# Side-chain substitutions in a minibinder against pyridoxine/pyridoxamine 5'-phosphate oxidase

The target was pyridoxine/pyridoxamine 5'-phosphate oxidase, with the sequence: MSMSPLRNEYTKATLDETDLDPDPIRQFQRWFDAALAAKVDEPNAMALATATLEGVPSVRIVLLKGIDPRGFTFHTCYDGRKGRELDANPHAAFVLFWPALERQVRIEGRVERVTGEESDAYFQSRPLESQLGAWASPQSEVVPSRTTFEDRMEEYRTRYADGQSIPRPPNWGGYRVLPHTLEFWQGRPSRLHDRVRYQRDATGLWKMERLAP

The 73-residue starting binder had the sequence: MQELVRESFAEARRAGGIEGYRIARRLARQLRELGETDAAVWLEMLLENQDDIDEERAQQVLDFVREGEEAAQ

In silico complex, binder last:
């Protein structure tokens, strides 16, 4: 007899304000850990929306890479569309969806680049081949052949063979979304789905409200 | 290996959205497990840095795998 389905059923049946963490980032972490335990594939994949100052929106999938009291972090090339839009218009919305759990989280917030030191630390935590690959195939560049890519990889591998840290490409790094609104959605068999929204006020305190299904 | 790549991108295109992305991420892991580290690294960089993986970029991943298999003959 497995107790895991019983816990999911209990969560679905009682998603109310008294069962939720008053800190929505901790609440997100609890749901993220549940997605990991349920073996959701790539549970950190999220649809990220950005927009130009004129309000022209765009959306793509990115990977959530950091969760801490300051917010949510992902990494990308700063020179791509999402990077240009965020640097010019520092607001984002994103959604994570875990179909096996019938759960969704929607997040809106202001965006800032993380520090260069934070970006360096993340870059250097990546597998060696990923670090070398960032230099061998800069983003947006078409590599003309497998041989060219392999030669570049070997060149950089030799350059850093003595264990020195590989520097981060300067146009690549992290963004942090500082959330002001989060909505937790739990599907229910009755179609009366639970929706709870957290909104941050001007003093930084969170207000939690149950929303209509 | 070429069939894995071709089938994975076809499946990702049919699924779209987050699920299509998950399928492409799975392909990268599978390529690493099969020893195609260069193709996997390139796919990972594309997924991280580009808003979309178009047919040209998917073909480049396939070409990497094809060239590697031909060289191993």
């Amino acid at each position: 007899m497995s107790m895991s389905p019983l816990r999911n059923e209990y969560t679905k049946a009682t998603l109310d304000e008294t069962d939720l963490d008053p800190d929505p980032i901790r609440q997100f972490q609890r749901w993220f850990d549940a997605a990991l335990a349920a073996k959701v594939d790539e549970p950190n994949a999220m649809a990220l929306a950005t927009a130009t100052l004129e309000g022209v929106p765009s959306v793509r999938i990115v990977l959530l890479k950091g969760i801490d009291p300051r917010g949510f972090t992902f990494h990308t090339c700063y020179d791509g569309r999402k990077g240009r839009e965020l640097d010019a218009n520092p607001h984002a919305a994103f959604v994570l969806f875990w179909p096996a759990l019938e759960r969704q989280v929607r997040i809106e917030g202001r965006v800032e680049r993380v520090t260069g030191e934070e970006s360096d630390a993340y870059f250097q935590s990546r597998p060696l081949e990923s670090q070398l690959g960032a230099w061998a195939s800069p983003q947006s560049e078409v590599v003309p052949s497998r041989t060219t890519f392999e030669d570049r990889m070997e060149e950089y591998r030799t350059r850093y063979a003595d264990g020195q840290s590989i520097p981060r490409p300067p146009n690549w790094g992290g963004y942090r979304v500082l959330p002001h609104t989060l909505e937790f959605w739990q599907g229910r068999p009755s179609r009366l789905h639970d929706r709870v929204r957290y909104q941050r006020d001007a003093t930084g305190l969170w207000k939690m409200e149950r929303l209509a299904p | 290996m070429q069939e894995l790549v071709r089938e994975s991108f076809a499946e990702a295109r049919r699924a779209g959205g987050i699920e299509g992305y998950r399928i492409a991420r799975r392909l990268a892991r599978q390529l690493r497990e099969l020893g195609e580290t260069d193709a996997a690294v390139w796919l990972e960089m594309l997924l991280e840095n580009q808003d979309d993986i178009d047919e040209e970029r998917a073909q480049q991943v396939l070409d990497f795998v094809r060239e590697g298999e031909e060289a191993a003959q």

The site spanned two regions of the target. Binder helix 2 lay against a hydrophobic strand carrying Ile61 and Leu63 and an acidic loop carrying Asp41 and Glu42. Binder helices 3 and 4 met the stretch from Arg126 to Glu154, where charged side chains surround a nonpolar surface.

All structures and binding effects described here were computed, and none was measured in a laboratory. Each variant was compared with its parent sequence, the best design at that point.

## 1. Ile18→Val and Asn49→Tyr

Binder Ile18, in helix 2, rested on target Ile61, while Asn49, in helix 3, touched target Gln139 and hydrogen-bonded to the Cys77 backbone. Predicted affinity with Ile18→Val and Asn49→Tyr was essentially unaltered, and neither was kept. Val18 still reached target Ile61. Tyr49 gave up the hydrogen bond but met target Trp172, perhaps an even trade.

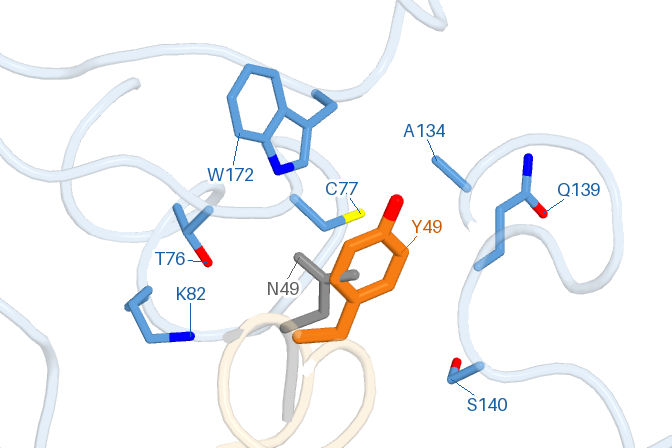
Asn49→Tyr near target Cys77, Gln139 and Trp172, with the old side chain gray, the new one orange and target residues blue. The close-ups each come from a single predicted structure, whose polar contacts are dashed; a bond that most other predictions lack is treated as absent in the text.

## 2. Asp38→Glu and Met45→Leu

In binder helix 3, Asp38 touched target Phe149 near the like-charged Glu150, and Met45 lay on target Ala134. Placed in the parent sequence, Asp38→Glu and Met45→Leu seemed inconsequential for predicted binding and were dropped. Leu45 added target Gly133 and Phe149, and Glu38 paired with target Arg146. Its charge remained beside Glu150, however, which may have limited any benefit.

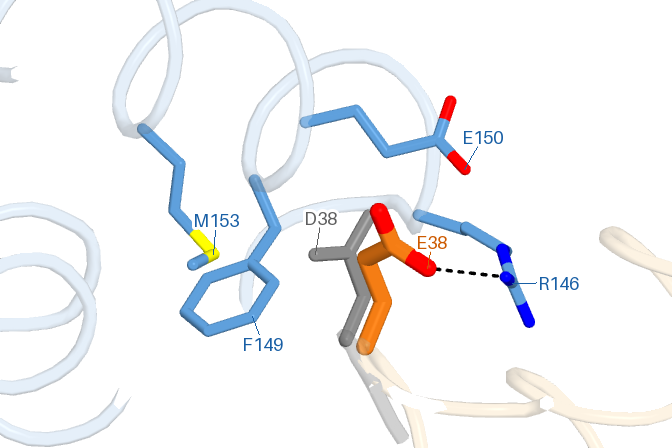
Asp38→Glu with target Arg146, Phe149 and Glu150.

## 3. Ile18→Pro, Glu48→Asp and Gly68→Phe

Binder Ile18 contacted target Ile61, and Gly68, in helix 4, grazed target Arg146. Glu48, in helix 3, made a salt bridge to target Arg126 and hydrogen bonds to Thr76 and Trp172. When the three substitutions were applied, predicted binding fell sharply, and the parent sequence stood. The shorter Asp48 retained only the salt bridge. Proline may also have disturbed helix 2, and Phe68 added bulk without new contacts, so the cause was unresolved.

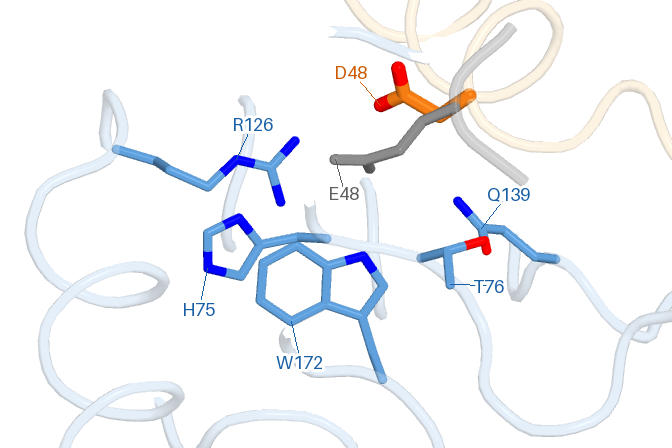
Glu48→Asp with target Thr76, Arg126 and Trp172.

## 4. Glu36→Asp and Asp38→Tyr

The binder was altered by Glu36→Asp, at a loop residue paired with target Arg146, and Asp38→Tyr, beside target Phe149 and Glu150. Its modelled grip tightened, and this variant became the parent sequence. Asp36 preserved the salt bridge, while Tyr38 lay against target Arg146, Glu150 and Met153 and hydrogen-bonded to Glu154. Replacing a repelled carboxylate with a neutral, hydroxyl-bearing ring plausibly suited this acidic helix, although neither substitution was tested alone.

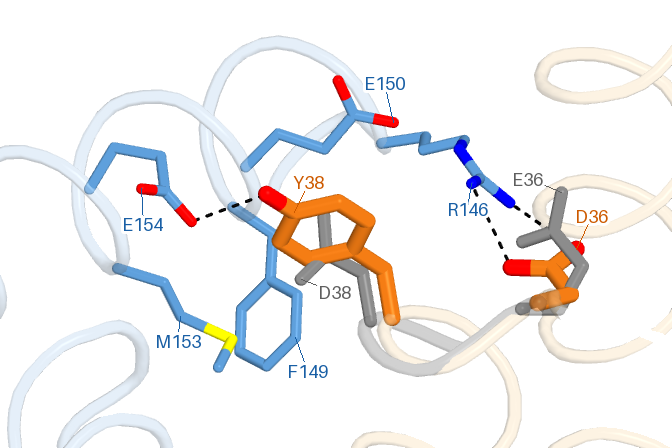
Asp38→Tyr and Glu36→Asp with target Arg146, Glu150, Met153 and Glu154.

## 5. Asp36→Glu and Met45→Gln

Binder Asp36 paired with target Arg146, and Met45 now covered target Gly133, Ser137 and Phe149. Computed affinity with Asp36→Glu and Met45→Gln was compromised, and the pair was discarded. The salt bridge survived, but Gln45 reached only target Gly133. Reduced packing or the longer acid at position 36 could have been responsible.

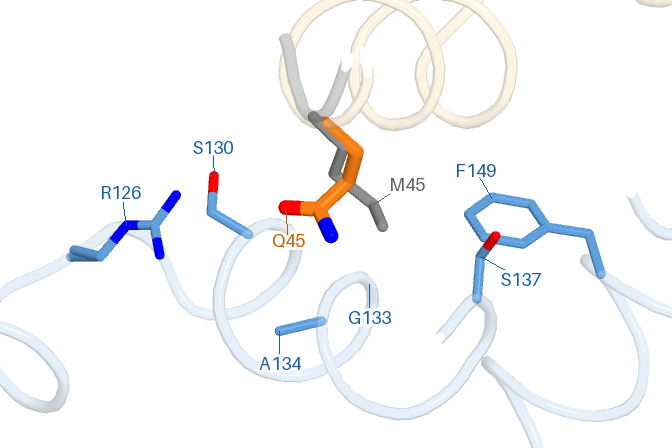
Met45→Gln with target Gly133, Ser137 and Phe149.

## 6. Arg29→Glu and Phe64→Val

Arg29, in binder helix 2, formed salt bridges with target Asp41 and Glu42. Phe64, in helix 4, sat against target Ser145, Arg146 and Phe149. Together, Arg29→Glu and Phe64→Val appeared strongly unfavorable to predicted binding and were rejected. Glu29 replaced attraction with a like charge near target Glu42, and the smaller Val64 held only target Arg146. Both losses may have contributed.

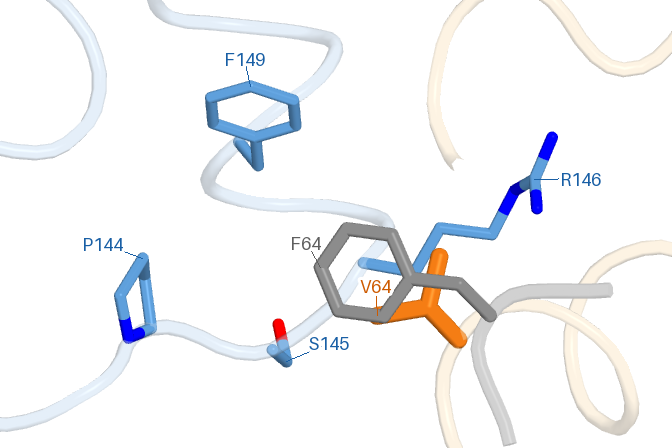
Phe64→Val with target Ser145, Arg146 and Phe149.

## 7. Ala24→Val, Trp42→Phe and Met45→Gln

Binder Ala24, in helix 2, had no stable target partner. Trp42, in helix 3, touched target Ser137, Val143, Pro144 and Phe149, and Met45 touched target Gly133, Ser137 and Phe149. With all three substitutions applied, predicted binding went up, and they were carried forward.

Phe42 retained target Val143 and Phe149, while Gln45 lay along target Gly133, Ala134 and Ser137 and hydrogen-bonded to the Ala134 backbone. The same glutamine lacked that bond in variant 5, so its value probably depended on context, perhaps on room left by the smaller ring at position 42.

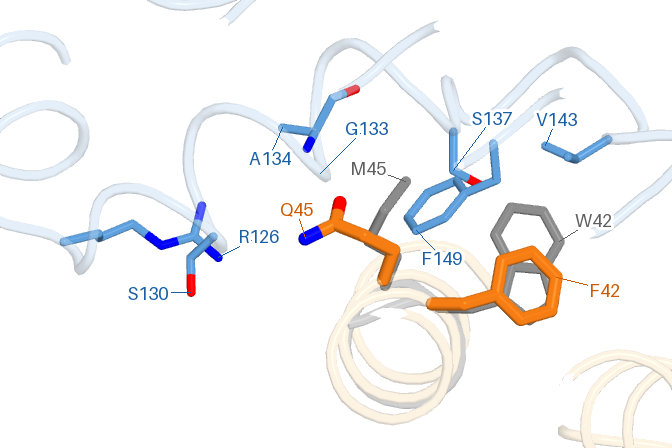
Met45→Gln and Trp42→Phe with target Ala134, Ser137, Val143 and Phe149.

## 8. Gly17→Trp, Glu19→Phe and Asp51→Tyr

Near the start of binder helix 2, Gly17 and Glu19 brushed target Ile61 and Pro99, respectively, while the loop residue Asp51 paired with target Arg60 and Lys82. All three were made aromatic. The modelled grip loosened, and the parent sequence was retained. Trp17 and Phe19 found no lasting partners. Tyr51 instead met target Val143 and the backbones of Gln139 and Glu141, apparently a poor return for the lost salt bridges.

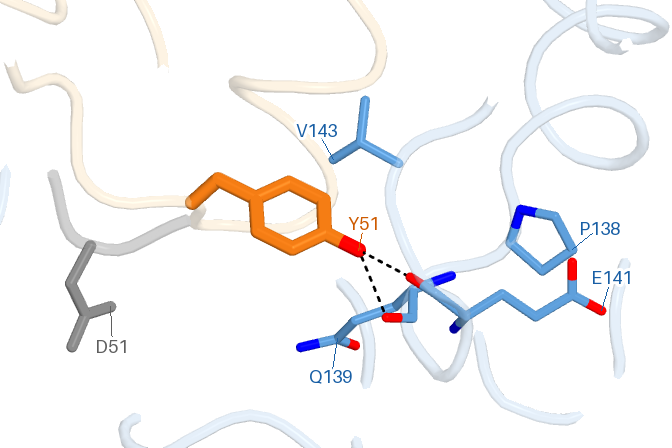
Asp51→Tyr with target Gln139, Glu141 and Val143, the old binder superimposed on the new pose.

## 9. Arg26→Phe, Ala39→Leu and Glu67→Asp

Binder Arg26 (helix 2) and Ala39 (helix 3) made only glancing contact with target Asp41 and Arg146, respectively. Glu67 (helix 4) lay against target Arg146 and hydrogen-bonded to its backbone. Predicted affinity for the triple substitution was severely compromised, and it was abandoned. Asp67 lost the hydrogen bond, possibly through shorter reach, and neither new hydrophobic residue gained a firm contact. Helix 2 also lost packing on target Ala45, Met46 and Ala47.

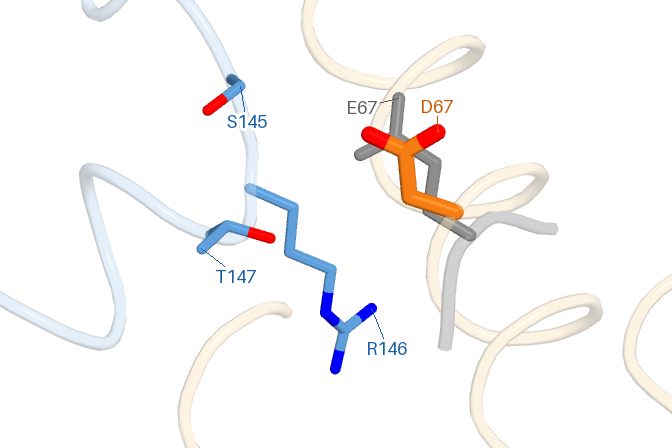
Glu67→Asp with target Ser145, Arg146 and Thr147.

## 10. Phe64→Val and Glu67→Ser

Binder Phe64 and Glu67 both held target Arg146, with the ring also touching Ser145 and Phe149. In the parent sequence, Phe64→Val and Glu67→Ser seemed unfavorable to computed binding and were not adopted. Both smaller residues still touched target Arg146, but the ring's wider packing and the glutamate's hydrogen bond were gone, suggesting that helix 4 benefited from longer side chains here.

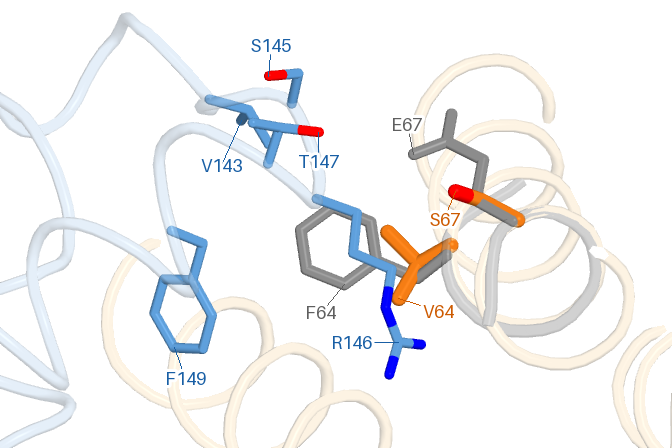
Phe64→Val and Glu67→Ser with target Ser145, Arg146 and Phe149.

## 11. Val41→Leu, Glu48→Leu and Phe64→Tyr

Binder Val41, in helix 3, nestled among target Glu129, Phe149 and Met153. Glu48 bonded to target Arg126 and Trp172, and Phe64 covered target Ser145, Arg146 and Phe149. Once the substitutions were made, predicted binding went down, so none was kept. Tyr64 added a hydrogen bond to the target Pro144 backbone, but Leu41 lost target Met153, and Leu48 merely rested on target Trp172. These losses, including the salt bridge, may have outweighed the gain.

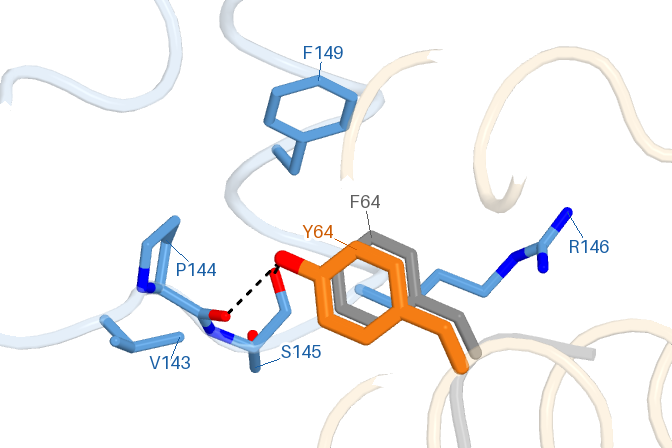
Phe64→Tyr with target Pro144, Arg146 and Phe149.

## 12. Arg25→Ala, Glu48→Gln and Glu67→Tyr

This variant altered a polar contact on each interface helix: binder Arg25 with target Glu42, Glu48 with target Arg126, and Glu67 with target Arg146. The predicted grip loosened greatly, and the variant was discarded. The binder could not be placed reliably, so no new contacts could be assigned. Removing several charged anchors at once was a plausible cause.

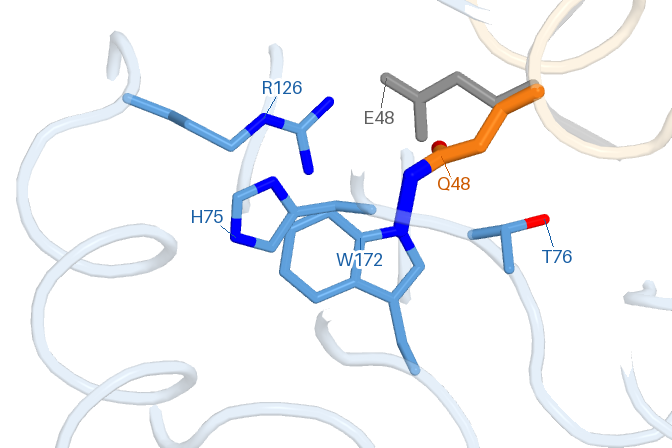
Glu48→Gln with target His75, Thr76, Arg126 and Trp172.

## 13. Arg22→Glu and Gln45→Phe

Binder Arg22, in helix 2, hydrogen-bonded to the backbones of target Asp41, Glu42 and Phe97, as Gln45 did to target Ala134. Expected affinity with Arg22→Glu and Gln45→Phe was reduced, leaving the parent sequence in place. Glu22, unable to donate such bonds, brought negative charge near target Asp41. Phe45 touched target Cys77, Ala134 and Ser137 without a hydrogen bond. Either change could explain the decline.

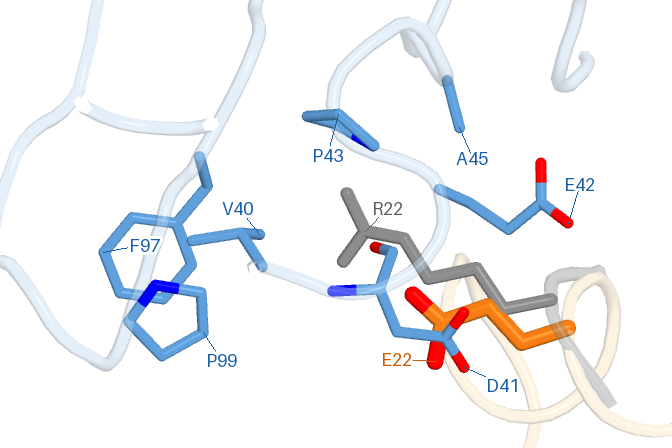
Arg22→Glu with target Asp41, Glu42 and Phe97.

## 14. Glu48→Asp

Binder Glu48 paired with target Arg126 and hydrogen-bonded to Trp172. On its own, Glu48→Asp appeared to make little difference to predicted binding and was not retained. Asp48 kept the salt bridge and lost the hydrogen bond, implying that charge mattered more than length. The large drop in variant 3 therefore probably involved Pro18 or Phe68.

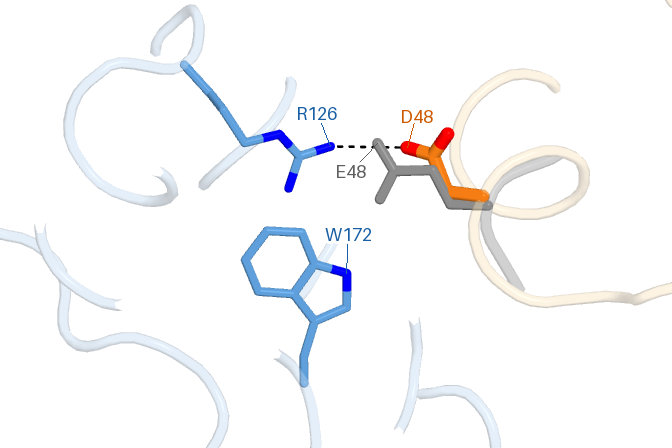
Glu48→Asp with target Arg126 and Trp172.

## 15. Gln50→Ser

Binder Gln50, in the loop after helix 3, only skimmed target Gln139. When Gln50→Ser was applied, computed binding rose, and the variant became the parent sequence. Ser50 had no persistent target partner, and the small rearrangements elsewhere did not explain the gain.

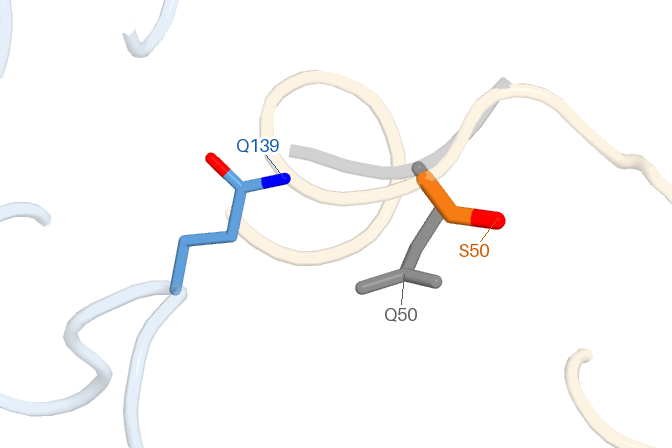
Gln50→Ser with target Gln139.

## 16. Gln45→Ile and Asn49→Lys

The binder was altered by Gln45→Ile and Asn49→Lys, replacing residues bonded to the backbones of target Ala134 and Ser137, respectively. Its modelled grip stayed much as it was, and neither was kept. Ile45 still covered target Gly133 and Ala134 but lost its hydrogen bond. Lys49 bonded to target Ser137 and the backbones of Pro138 and Glu141, which may have compensated.

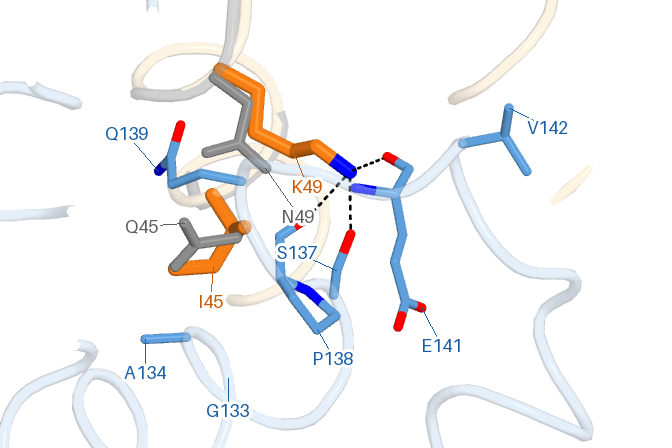
Asn49→Lys and Gln45→Ile with target Ala134, Ser137, Pro138 and Glu141.

## 17. Ile18→Phe, Glu48→Gly and Phe64→Tyr

Binder Ile18 now lay on target Met46 and Ala47, Glu48 paired with target Arg126, and Phe64 touched target Arg146 and Phe149. Predicted affinity for the three substitutions was compromised, and they were rejected. Phe18 spread onto target Ala45, Ile61, Val95 and Phe97, and Tyr64 again bonded to target Pro144. Glycine, however, removed the salt bridge and may have destabilized helix 3, masking any benefit from the rings.

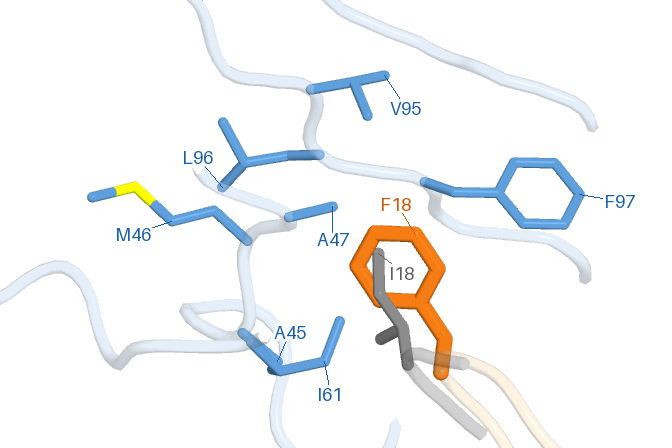
Ile18→Phe with target Met46, Ala47, Ile61, Val95 and Phe97.

## 18. Leu46→Phe

Leu46, in binder helix 3, made marginal contact with target Val143. Placed in the parent sequence, Leu46→Phe seemed unfavorable to predicted binding and was dropped. The ring found no stable target contact, and binder Arg32 lost its salt bridge to target Glu129. The extra bulk may have shifted the binder's own helices.

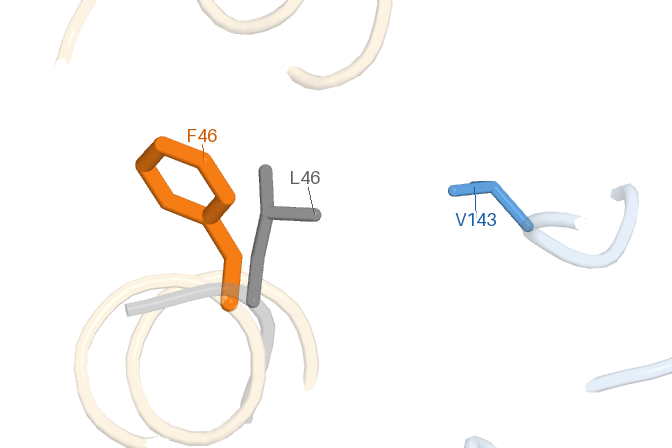
Leu46→Phe with target Val143.

## The final design and the preferences of the target

Variant 15 was the best overall and was predicted to bind far better than the starting binder. It carried Ala24→Val, Glu36→Asp, Asp38→Tyr, Trp42→Phe, Met45→Gln and Gln50→Ser.

Its sequence was: MQELVRESFAEARRAGGIEGYRIVRRLARQLRELGDTYAAVFLEQLLENSDDIDEERAQQVLDFVREGEEAAQ

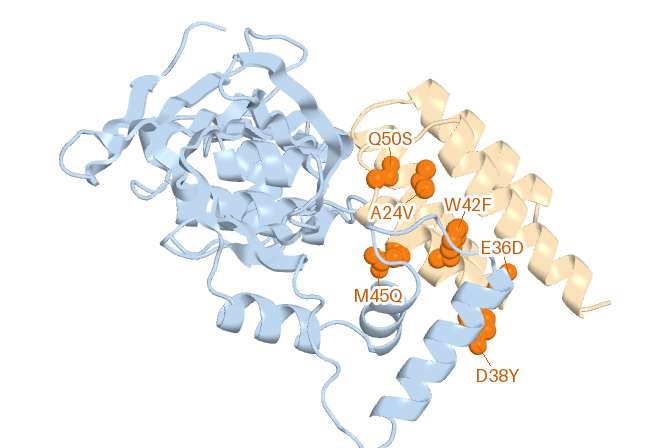
The final complex, with the target pale blue, the binder pale orange and side chains that differ from the start as orange spheres.

The predictions favored a binder that matched the target's charges patch by patch. Binder arginines 22, 25 and 29 engaged the target's Asp41–Glu42 loop, and Arg32 met target Glu129. Acids at binder positions 36, 48 and 51 paired with target Arg146, Arg126 and Arg60/Lys82, respectively, with either Glu or Asp serving at 48. Binder Glu67 reached the target Arg146 backbone.

Between these anchors, the favored design placed hydrophobic Val41, Phe42 and Phe64 around target Phe149, an aliphatic residue at 18 on the target's strands, and tyrosine at 38 against target Glu150, Met153 and Glu154. Binder Gln45 and Asn49 supplied hydrogen bonds to the target backbone, though both positions tolerated alternatives, and serine was preferred to glutamine at 50.

The predictions argued against acids at binder positions 22 and 29, uncharged residues at 25, 48 and 51, shorter side chains at 64 and 67, and large rings where the binder scarcely met the target. Of these cautions, only phenylalanine at 46 was tested alone, and the rest were inferred from combined substitutions.